# Editing a minibinder against a Thermoflexus sortase

Target, a sortase from Thermoflexus (possibly a single domain): MRPEPAPTRSPSSGAVADPPIRLIIPDIGLEAPVVPARLTTMTEGSQVFITWEPPHGFAAGWLPTSAAPGQGGNVVLIGHHNIEGKVFRALHRLRPGQRIRVETSRQAYAYQVEGIHILPEKGQPPEVRQRNLGWILPTPEERLTLVTCWPPENNTHRLIVVARPAP

Starting minibinder: QLKVLKRIEFETKKGKIITADIYEDGRVSFPGFTKEEVEELKKEMMENPEMKDVILASALQNEDF

Predicted complex (target, then binder):
Amino acid sequence: MRPEPAPTRSPSSGAVADPPIRLIIPDIGLEAPVVPARLTTMTEGSQVFITWEPPHGFAAGWLPTSAAPGQGGNVVLIGHHNIEGKVFRALHRLRPGQRIRVETSRQAYAYQVEGIHILPEKGQPPEVRQRNLGWILPTPEERLTLVTCWPPENNTHRLIVVARPAP
Amino acid sequence: QLKVLKRIEFETKKGKIITADIYEDGRVSFPGFTKEEVEELKKEMMENPEMKDVILASALQNEDF
């Protein structure tokens, strides 16, 4: 069920991308820089493939092929929860209604948590893994999606937080 | 064993044809290309409309973040 579209912020310049640079989630004490995640090229045997890497250190990674804040699409941030500064170590404590702030060089965007989803991933059938991909694909409306692995011991799941624009 | 869900062919600005195999779990591989060749073409692929969403979805194939 989709929330009602109710943009209450000052109009952003929707024609110009405005990359996120900072993520603030007061209820879990998170304040971190956001940088573009790196797309890297890897080999496995003779196969060449690409993969996304979260930032090193205490930072969230924005997928630059996803939307920027204010563009009316799915803004996707990835981060580690158990290594590299553990920027997303506390995402599991979020609850619906809690506020998330994303800043760009030009302005701040307010979101509120709509849901927290812990999805089986490692070892799952292709149908399940394919369904999980849908969470980070483009959306016709503004949303913020935070992604990390879960739990810290074995990373068998994805932890996904979905947030919508806040009034 | 993961199956190739689809294959995308994309012509670069220099006229080279890139072949990308898209797997059921979101992995994107490049049969017949070297690591160096793919590295040089990343920006162009990220700007390509057919490849952009496929590359985005590949984030979930990484099980270690």

All structures and binding effects described here were computed, not measured.

## Design 1: Leu5Phe/Glu39Met

The starting binder was the first template, the best design so far on which edits were made. Its strand residue Leu5 rested on target Gln130, and Glu39, in the first helix, hydrogen-bonded to target Thr41.

Predicted affinity was similar to the template's, so neither edit was kept. Phe5 only grazed Gln130, while Met39 lay against Thr40 and Thr41. Nonpolar contact may have offset the missing hydrogen bond.

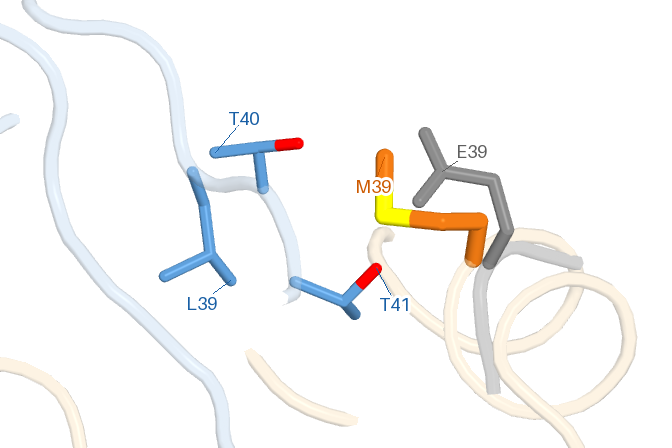
Glu39Met beside Leu39, Thr40 and Thr41, with the old side chain gray, the new one orange and target residues blue. Here and below, any dashes link polar atoms that lie close in one sampled model; the text counts only contacts that most of the models share.

## Design 2: Val28Phe/Lys52Glu/Phe65Trp

Val28, in the binder's third strand, paired backbones with target Ile50, and Lys52, in the second helix, touched target Thr65. The terminal Phe65 sat among target Pro54, Ile78, His80, Val147 and Thr148, its backbone bonded to Cys149.

Modelled affinity fell sharply. Phe28 preserved the pairing, but Glu52 hardly reached Thr65, and Trp65 lost the Cys149 bond. The larger indole may have displaced the terminal backbone, though the other edits could share the blame.

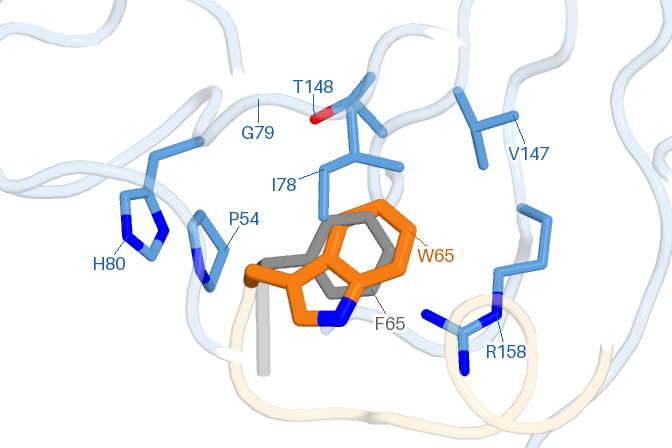
Phe65Trp among target Pro54, Ile78, His80, Val147 and Thr148.

## Design 3: Lys35Asn/Gln61Tyr

Lys35, in the binder's first helix, lay against target Thr41 and Thr43. Gln61, ending the second helix, hydrogen-bonded to target Thr51.

Expected affinity decreased relative to the template. Asn35 bonded to Thr43 and touched Val48, while Tyr61 left Thr51 to meet Met42 and bond to Glu44. These new contacts do not explain the decline.

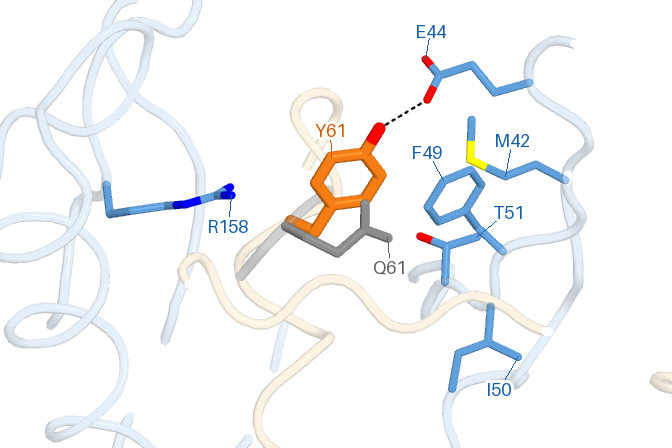
Gln61Tyr near target Met42, Glu44 and Thr51.

## Design 4: Lys42Ala/Met46Ile

Both first-helix residues touched target Leu39. Lys42 also bonded to its backbone, and Met46 extended to target Pro64 and Thr65.

The predicted effect on binding was negative. Ala42 retained only nonpolar contact with Leu39, and Ile46 exchanged Pro64 for Trp52. Shorter side chains may cover this patch less well.

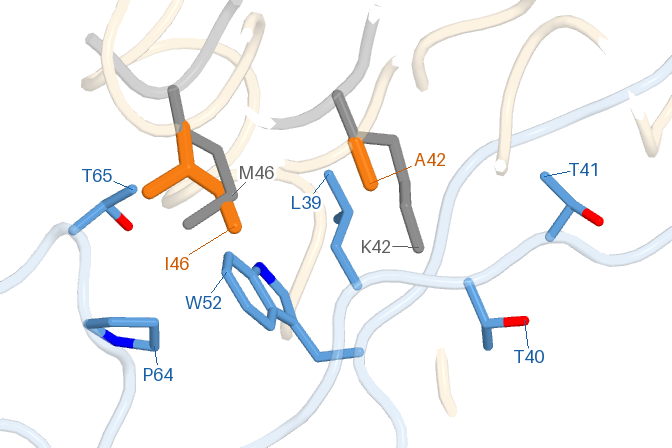
Met46Ile and Lys42Ala around target Leu39, Trp52, Pro64 and Thr65.

## Design 5: Gln61Thr/Asp64Asn

Binder Gln61 still had its hydrogen bond to target Thr51. Asp64, in the binder's tail, only brushed target His80, Cys149 and Asn155.

This variant's predicted affinity was higher, and it became the template. Thr61 gave up the hydrogen bond and made just faint contacts, while Asn64 stayed as peripheral as Asp64. Elsewhere, binder Leu2 reached target Pro126 and binder Met46 reached Trp52. Removing a negative charge from the acidic tail may have helped, but the contacts offer no clear explanation.

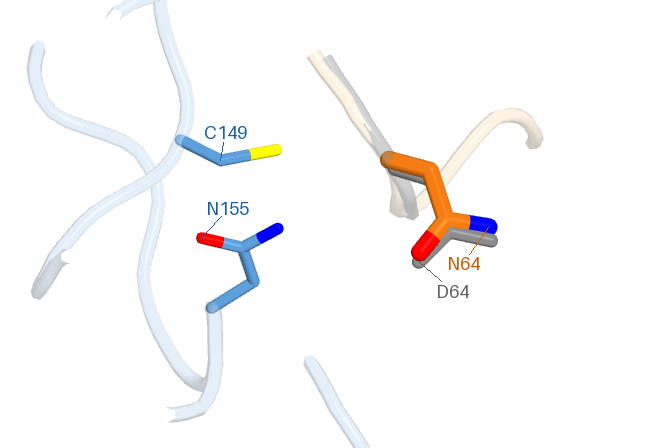
Asp64Asn next to target Cys149 and Asn155.

## Design 6: Ser29Glu/Lys52Val

Ser29, in the binder's third strand, touched target Gln47, and binder Lys52 touched target Thr65.

Computed affinity was maintained, and the template stayed. Both replacements kept their partners, although binder Tyr23 lost its hydrogen bond to Gln47. Neither that bond nor a positive charge at binder position 52 appeared essential.

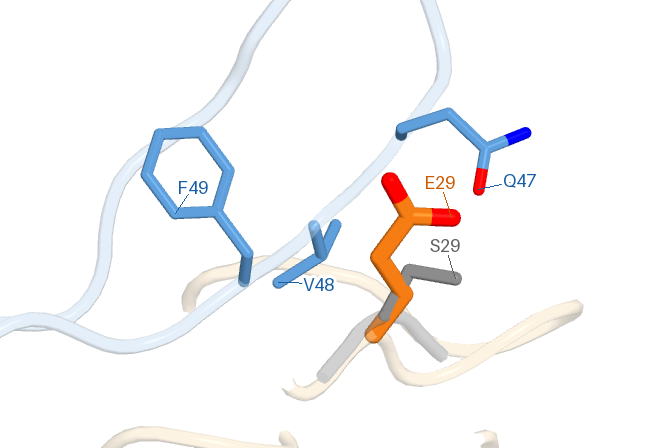
Ser29Glu beside target Gln47, Val48 and Phe49.

## Design 7: Lys42Leu/Lys52Arg/Leu56His

Binder Lys42 bonded to the backbone of target Leu39. In the second helix, Lys52 touched target Thr65, and Leu56 lay across Leu63, Thr65 and Ser66.

Predicted affinity rose relative to the template, and all three edits were carried forward. Leu42 lost the hydrogen bond but covered Leu39 and Thr40, and Arg52 stayed on Thr65. His56 hydrogen-bonded to Thr65 and the backbone of Ile136 while still touching Ser66. An imidazole can both donate and accept hydrogen bonds, which plausibly suits these polar loop groups, though its contribution was not isolated.

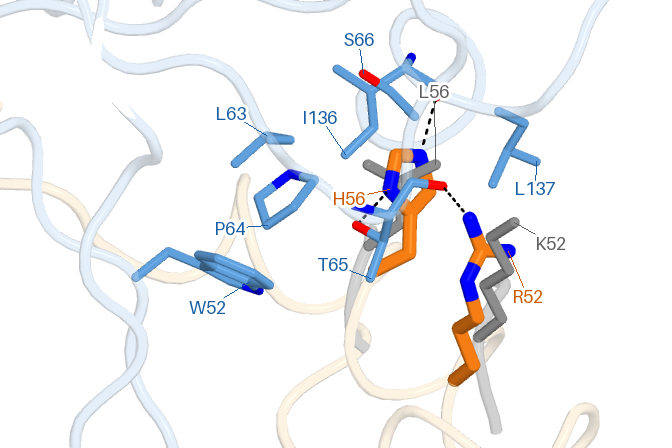
Leu56His and Lys52Arg near target Leu63, Thr65, Ser66 and Ile136.

## Design 8: Glu24Gln/Ser58Ala/Leu60Tyr

Binder loop residue Glu24 touched target Pro126. In the second helix, Ser58 met target Ile50, while Leu60 nestled against Leu133 and Ile136 and bonded through its backbone to Arg158.

The modelled effect on binding was unfavorable. Gln24 added a hydrogen bond to Gln130, Ala58 stayed on Ile50, and Tyr60 spread to Glu121, Asn132, Arg158 and Ile160. Despite its wider reach, the polar aromatic may fit this hydrophobic spot less comfortably than leucine.

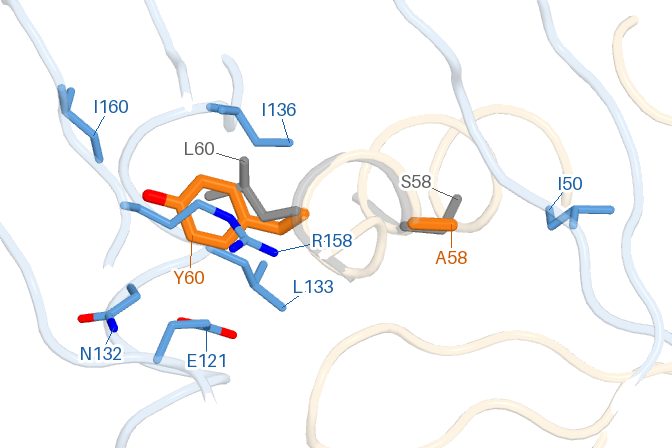
Leu60Tyr and Ser58Ala with target Ile50, Leu133, Ile136 and Arg158.

## Design 9: Val28Phe/Ser58Gly/Ala59Gly

Binder Val28 and Ser58 both touched target Ile50, with Val28 also pairing to its backbone. Ala59, in the second helix, sat against target Trp52 and Leu63.

Predicted affinity was lower than the template's. Phe28 lost the pairing, Gly58 scarcely met Ile50, and Gly59 replaced its nonpolar contacts with backbone bonds to Thr51 and Trp52. Consecutive glycines could have loosened the helix, consistent with binder Ile55 leaving Trp52 and Leu60 leaving Leu133.

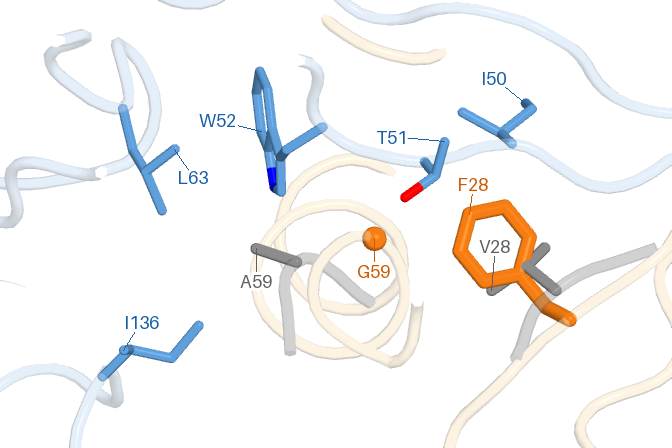
Ala59Gly and Val28Phe around target Ile50, Thr51, Trp52 and Leu63.

## Design 10: Asp25Glu/Leu60Lys/Asn64Gln

Binder loop residue Asp25 formed a salt bridge with target Arg129. Leu60 occupied the target's Leu133 and Ile136 patch, and Asn64 skimmed His80, Cys149 and Asn155.

The variant's expected affinity decreased. Glu25 touched Arg129 without the salt bridge, and Gln64 remained marginal. Lys60 kept leucine's partners and added Asn132, but put a positive charge by a hydrophobic patch near Arg158. That mismatch or the broken bridge could account for the loss.

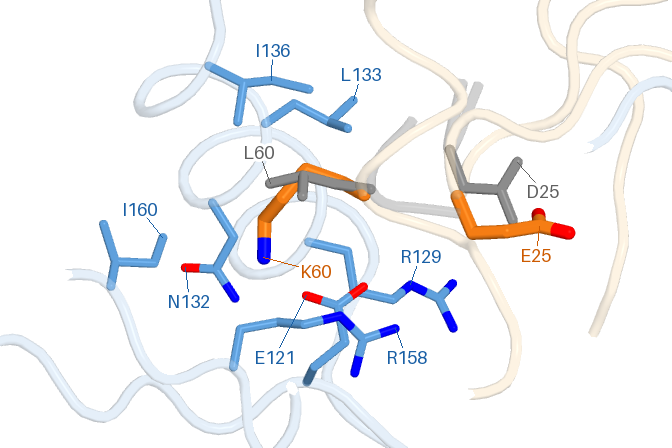
Leu60Lys and Asp25Glu near target Arg129, Leu133, Ile136 and Arg158.

## Design 11: Glu24Leu/Glu63Asp

Binder Glu24 rested on target Pro126. In the tail, Glu63 touched target Lys122 and lay near the like-charged Glu121.

Computed affinity matched the template's, so the edits were dropped. Leu24 extended to Glu127 and Gln130, and Asp63 gained salt bridges to Arg129 and Arg158 plus a backbone bond to Asn155. It remained near Glu121, and the cost of stripping water from charged groups may have cancelled the gains.

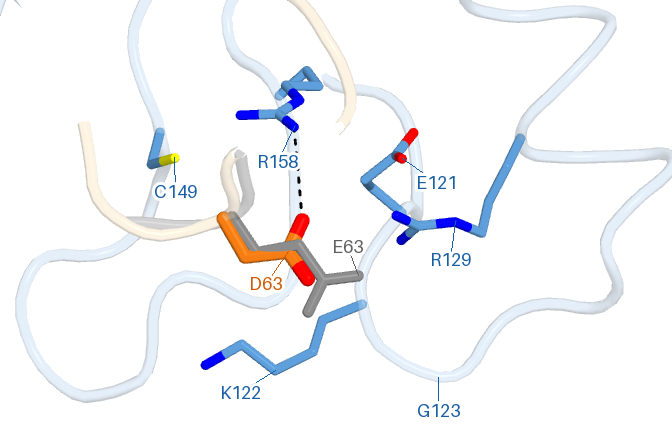
Glu63Asp among target Glu121, Lys122, Arg129 and Arg158.

## Design 12: Val38Ala/Glu63Leu/Asn64Ala

Val38, in the binder's first helix, pressed on target Thr41 and Val48. Glu63 sat by target Glu121 and Lys122, and Asn64 made only glancing contacts.

The predicted effect on binding was strongly negative. Ala38 nearly lost both partners, Ala64 had no consistent contact, and Leu63 moved over to target Trp52, Pro54 and Ile78. Binder Asn62 lost its bonds to Trp52 and Arg158, and Phe65 left Ile78. The leucine probably drew the tail toward hydrophobic surface, with the smaller Ala38 perhaps adding to the damage.

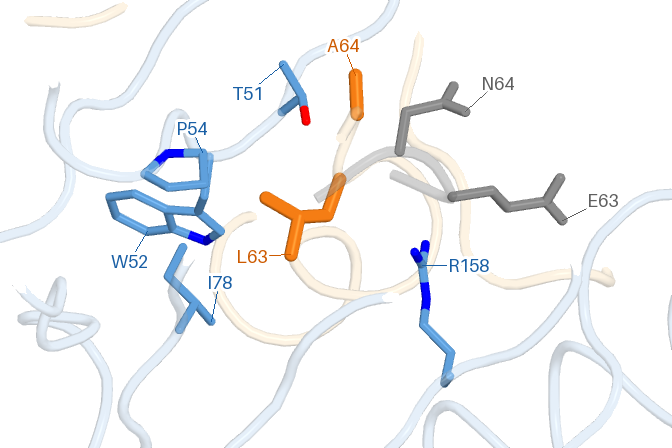
Glu63Leu and Asn64Ala near target Trp52, Pro54 and Ile78, with the old binder laid onto the new pose.

## Design 13: Ser29Trp/Arg52Asn/His56Leu

Binder Ser29 touched target Phe49, Arg52 touched target Thr65, and His56 linked Thr65 to the backbone of Ile136.

Modelled affinity was much lower than the template's. Trp29 spread over Gln47, Val48 and Phe49, while neighboring binder Tyr23 lost its contacts there. Asn52 hardly reached Thr65, and Leu56 made neither of histidine's hydrogen bonds. Earlier templates had managed with Leu56, so the reversion alone may not explain so large a fall.

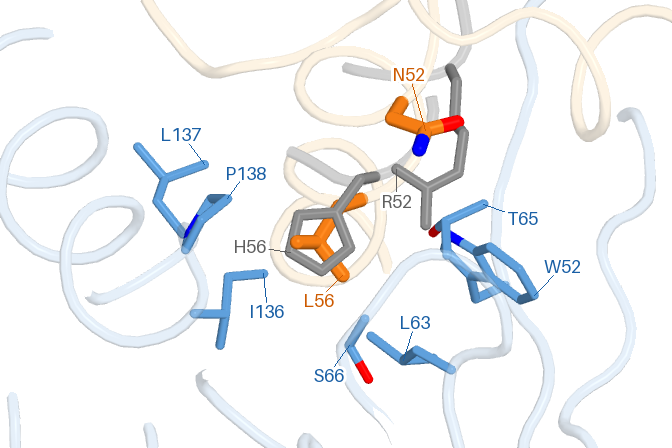
His56Leu and Arg52Asn near target Leu63, Thr65, Ser66 and Ile136.

## Design 14: Val54Pro/Glu63Asp

Val54, early in the binder's second helix, had no consistent target contact. Glu63 lay by target Glu121 and Lys122.

Predicted affinity held steady, leaving the template unchanged. Pro54 of the binder also stayed clear of the target, and proline is often tolerated in a helix's first turn. Asp63 again bridged to Arg129 and Arg158 without evident benefit.

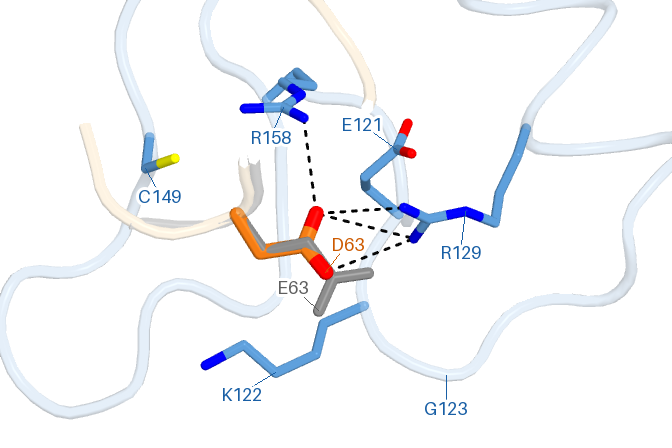
Glu63Asp with target Glu121, Lys122, Arg129 and Arg158.

## Design 15: Ser29Phe/Leu60Tyr/Asn62His

Binder Ser29 met target Phe49, and Leu60 met Leu133 and Ile136. Asn62, beginning the tail, bonded to the backbone of target Trp52 and through its own backbone to Arg158.

Expected affinity dropped far below the template's. His62 kept both bonds and added Pro54, and Tyr60 again broadened its footprint. Phe29 covered Gln47 and Phe49, but binder Tyr23 lost both residues and Arg27 lost Phe49. Aromatics at position 29 may crowd their neighbors, although Tyr60 had also appeared in a weaker design.

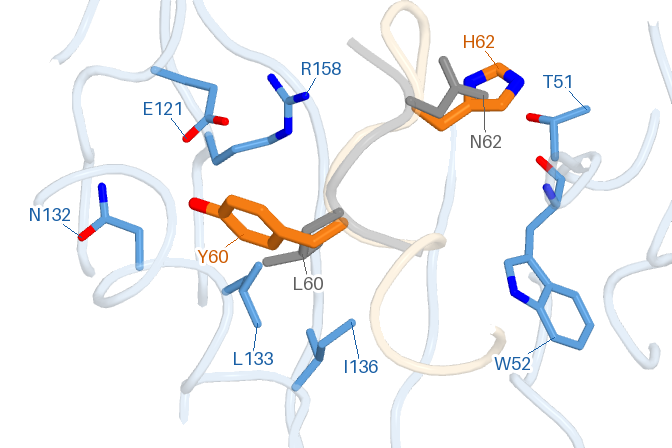
Leu60Tyr and Asn62His near target Trp52, Leu133, Ile136 and Arg158.

## Design 16: Ile18Leu/Glu63Asp

Ile18, in the binder's second strand, made no lasting target contact, while Glu63 touched target Lys122 near Glu121.

The computed effect on binding was neutral, and neither edit was retained. Leu18 stayed off the interface, and Asp63 bonded to Asn155 and formed a salt bridge with Arg158. The two acids looked interchangeable here.

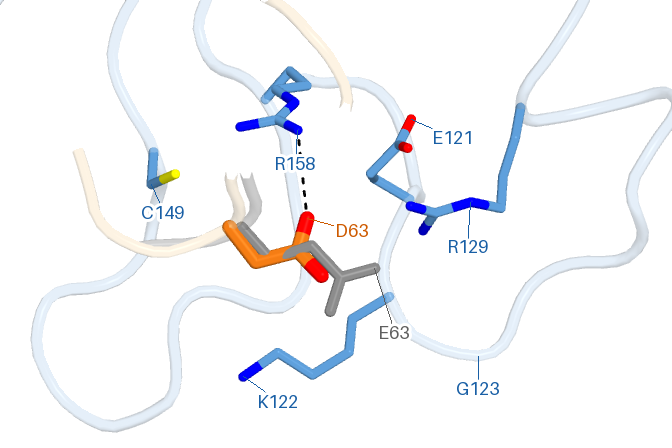
Glu63Asp beside target Glu121, Lys122 and Arg158.

## Design 17: Leu60Ile/Thr61Lys

Binder Leu60 lay against target Leu133 and Ile136, and Thr61 only brushed target Arg158.

Predicted affinity was far lower than the template's. Ile60 kept Ile136 but traded Leu133 for Trp52. Lys61 formed a salt bridge with Glu121 while approaching the positive Arg129. Charge repulsion, or the poorer fit of a side chain branched close to the helix backbone, may have outweighed that bridge.

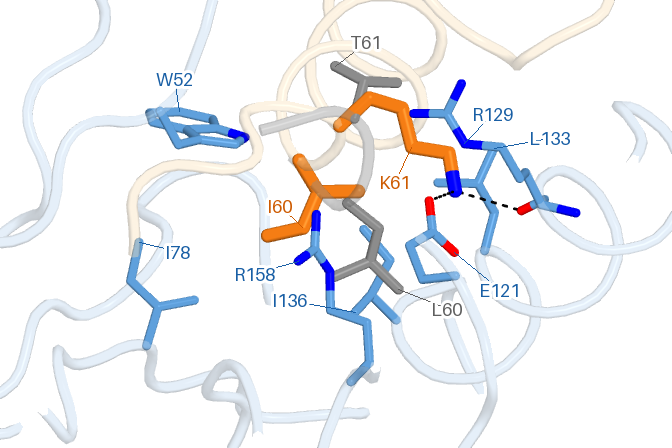
Leu60Ile and Thr61Lys among target Trp52, Glu121, Arg129, Leu133 and Ile136.

## Design 18: Arg27Tyr/Ser29Leu/Phe65Asn

In the binder's third strand, Arg27 formed a salt bridge with target Glu44 and, like Ser29, touched Phe49. Phe65 filled the pocket around target Ile78 and bonded to Cys149.

The variant's modelled affinity decreased. Tyr27 kept Phe49 but lost the bridge, Leu29 added Gln47 as binder Tyr23 lost its contacts, and Asn65 touched only His80. Vacating a largely hydrophobic pocket and removing a charge pair were both plausible costs.

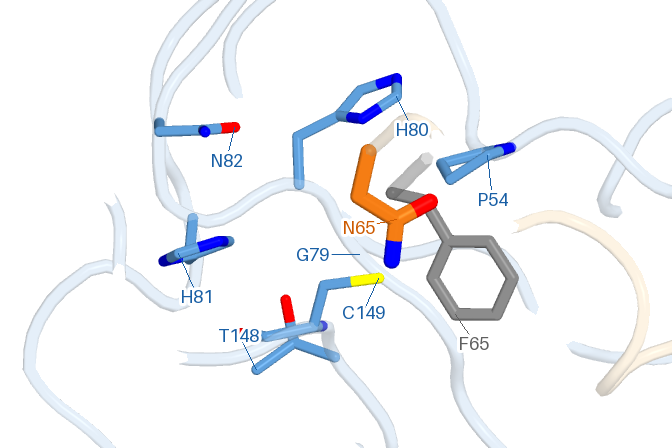
Phe65Asn near target Pro54, His80, Thr148 and Cys149.

## What this target wants from a binder

Design 7 was the best overall, combining Lys42Leu/Lys52Arg/Leu56His with Gln61Thr/Asp64Asn from design 5. Its interface was confidently modelled, and its predicted affinity exceeded the starting binder's.

Final sequence: QLKVLKRIEFETKKGKIITADIYEDGRVSFPGFTKEEVEELLKEMMENPEMRDVIHASALTNENF

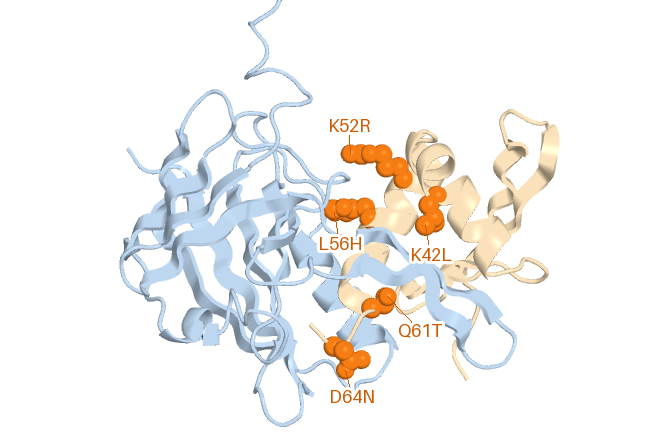
The final complex, with the target pale blue, the binder pale orange and side chains differing from the start shown as orange spheres.

The predictions favor a binder strand that pairs with target Val48 and Ile50 through Phe30 and Val28, flanked by complementary charges: binder Asp25 for Arg129 and Arg27 for Glu44. They also favor hydrophobic helix surfaces, with binder Val38, Leu42, Met46, Ile55 and Ala59 covering the region around target Leu39, Val48, Trp52 and Leu63, and Leu60 meeting Leu133 and Ile136.

Polar target groups appear well served by binder His56, bonding to Thr65 and Ile136, and Asn62, bonding to Trp52 and Arg158. The preferred tail had a small threonine at 61, either acid at 63, a neutral asparagine at 64 and phenylalanine in the Ile78 pocket.

The predictions discourage bulky hydrophobic residues at binder positions 28 and 29, glycines at 58 and 59, tyrosine or lysine at 61, leucine at 63, and the tested replacements for Leu60 and Phe65. Every design combined edits, so these preferences remain inferences, and extra contacts alone were a poor guide to predicted affinity.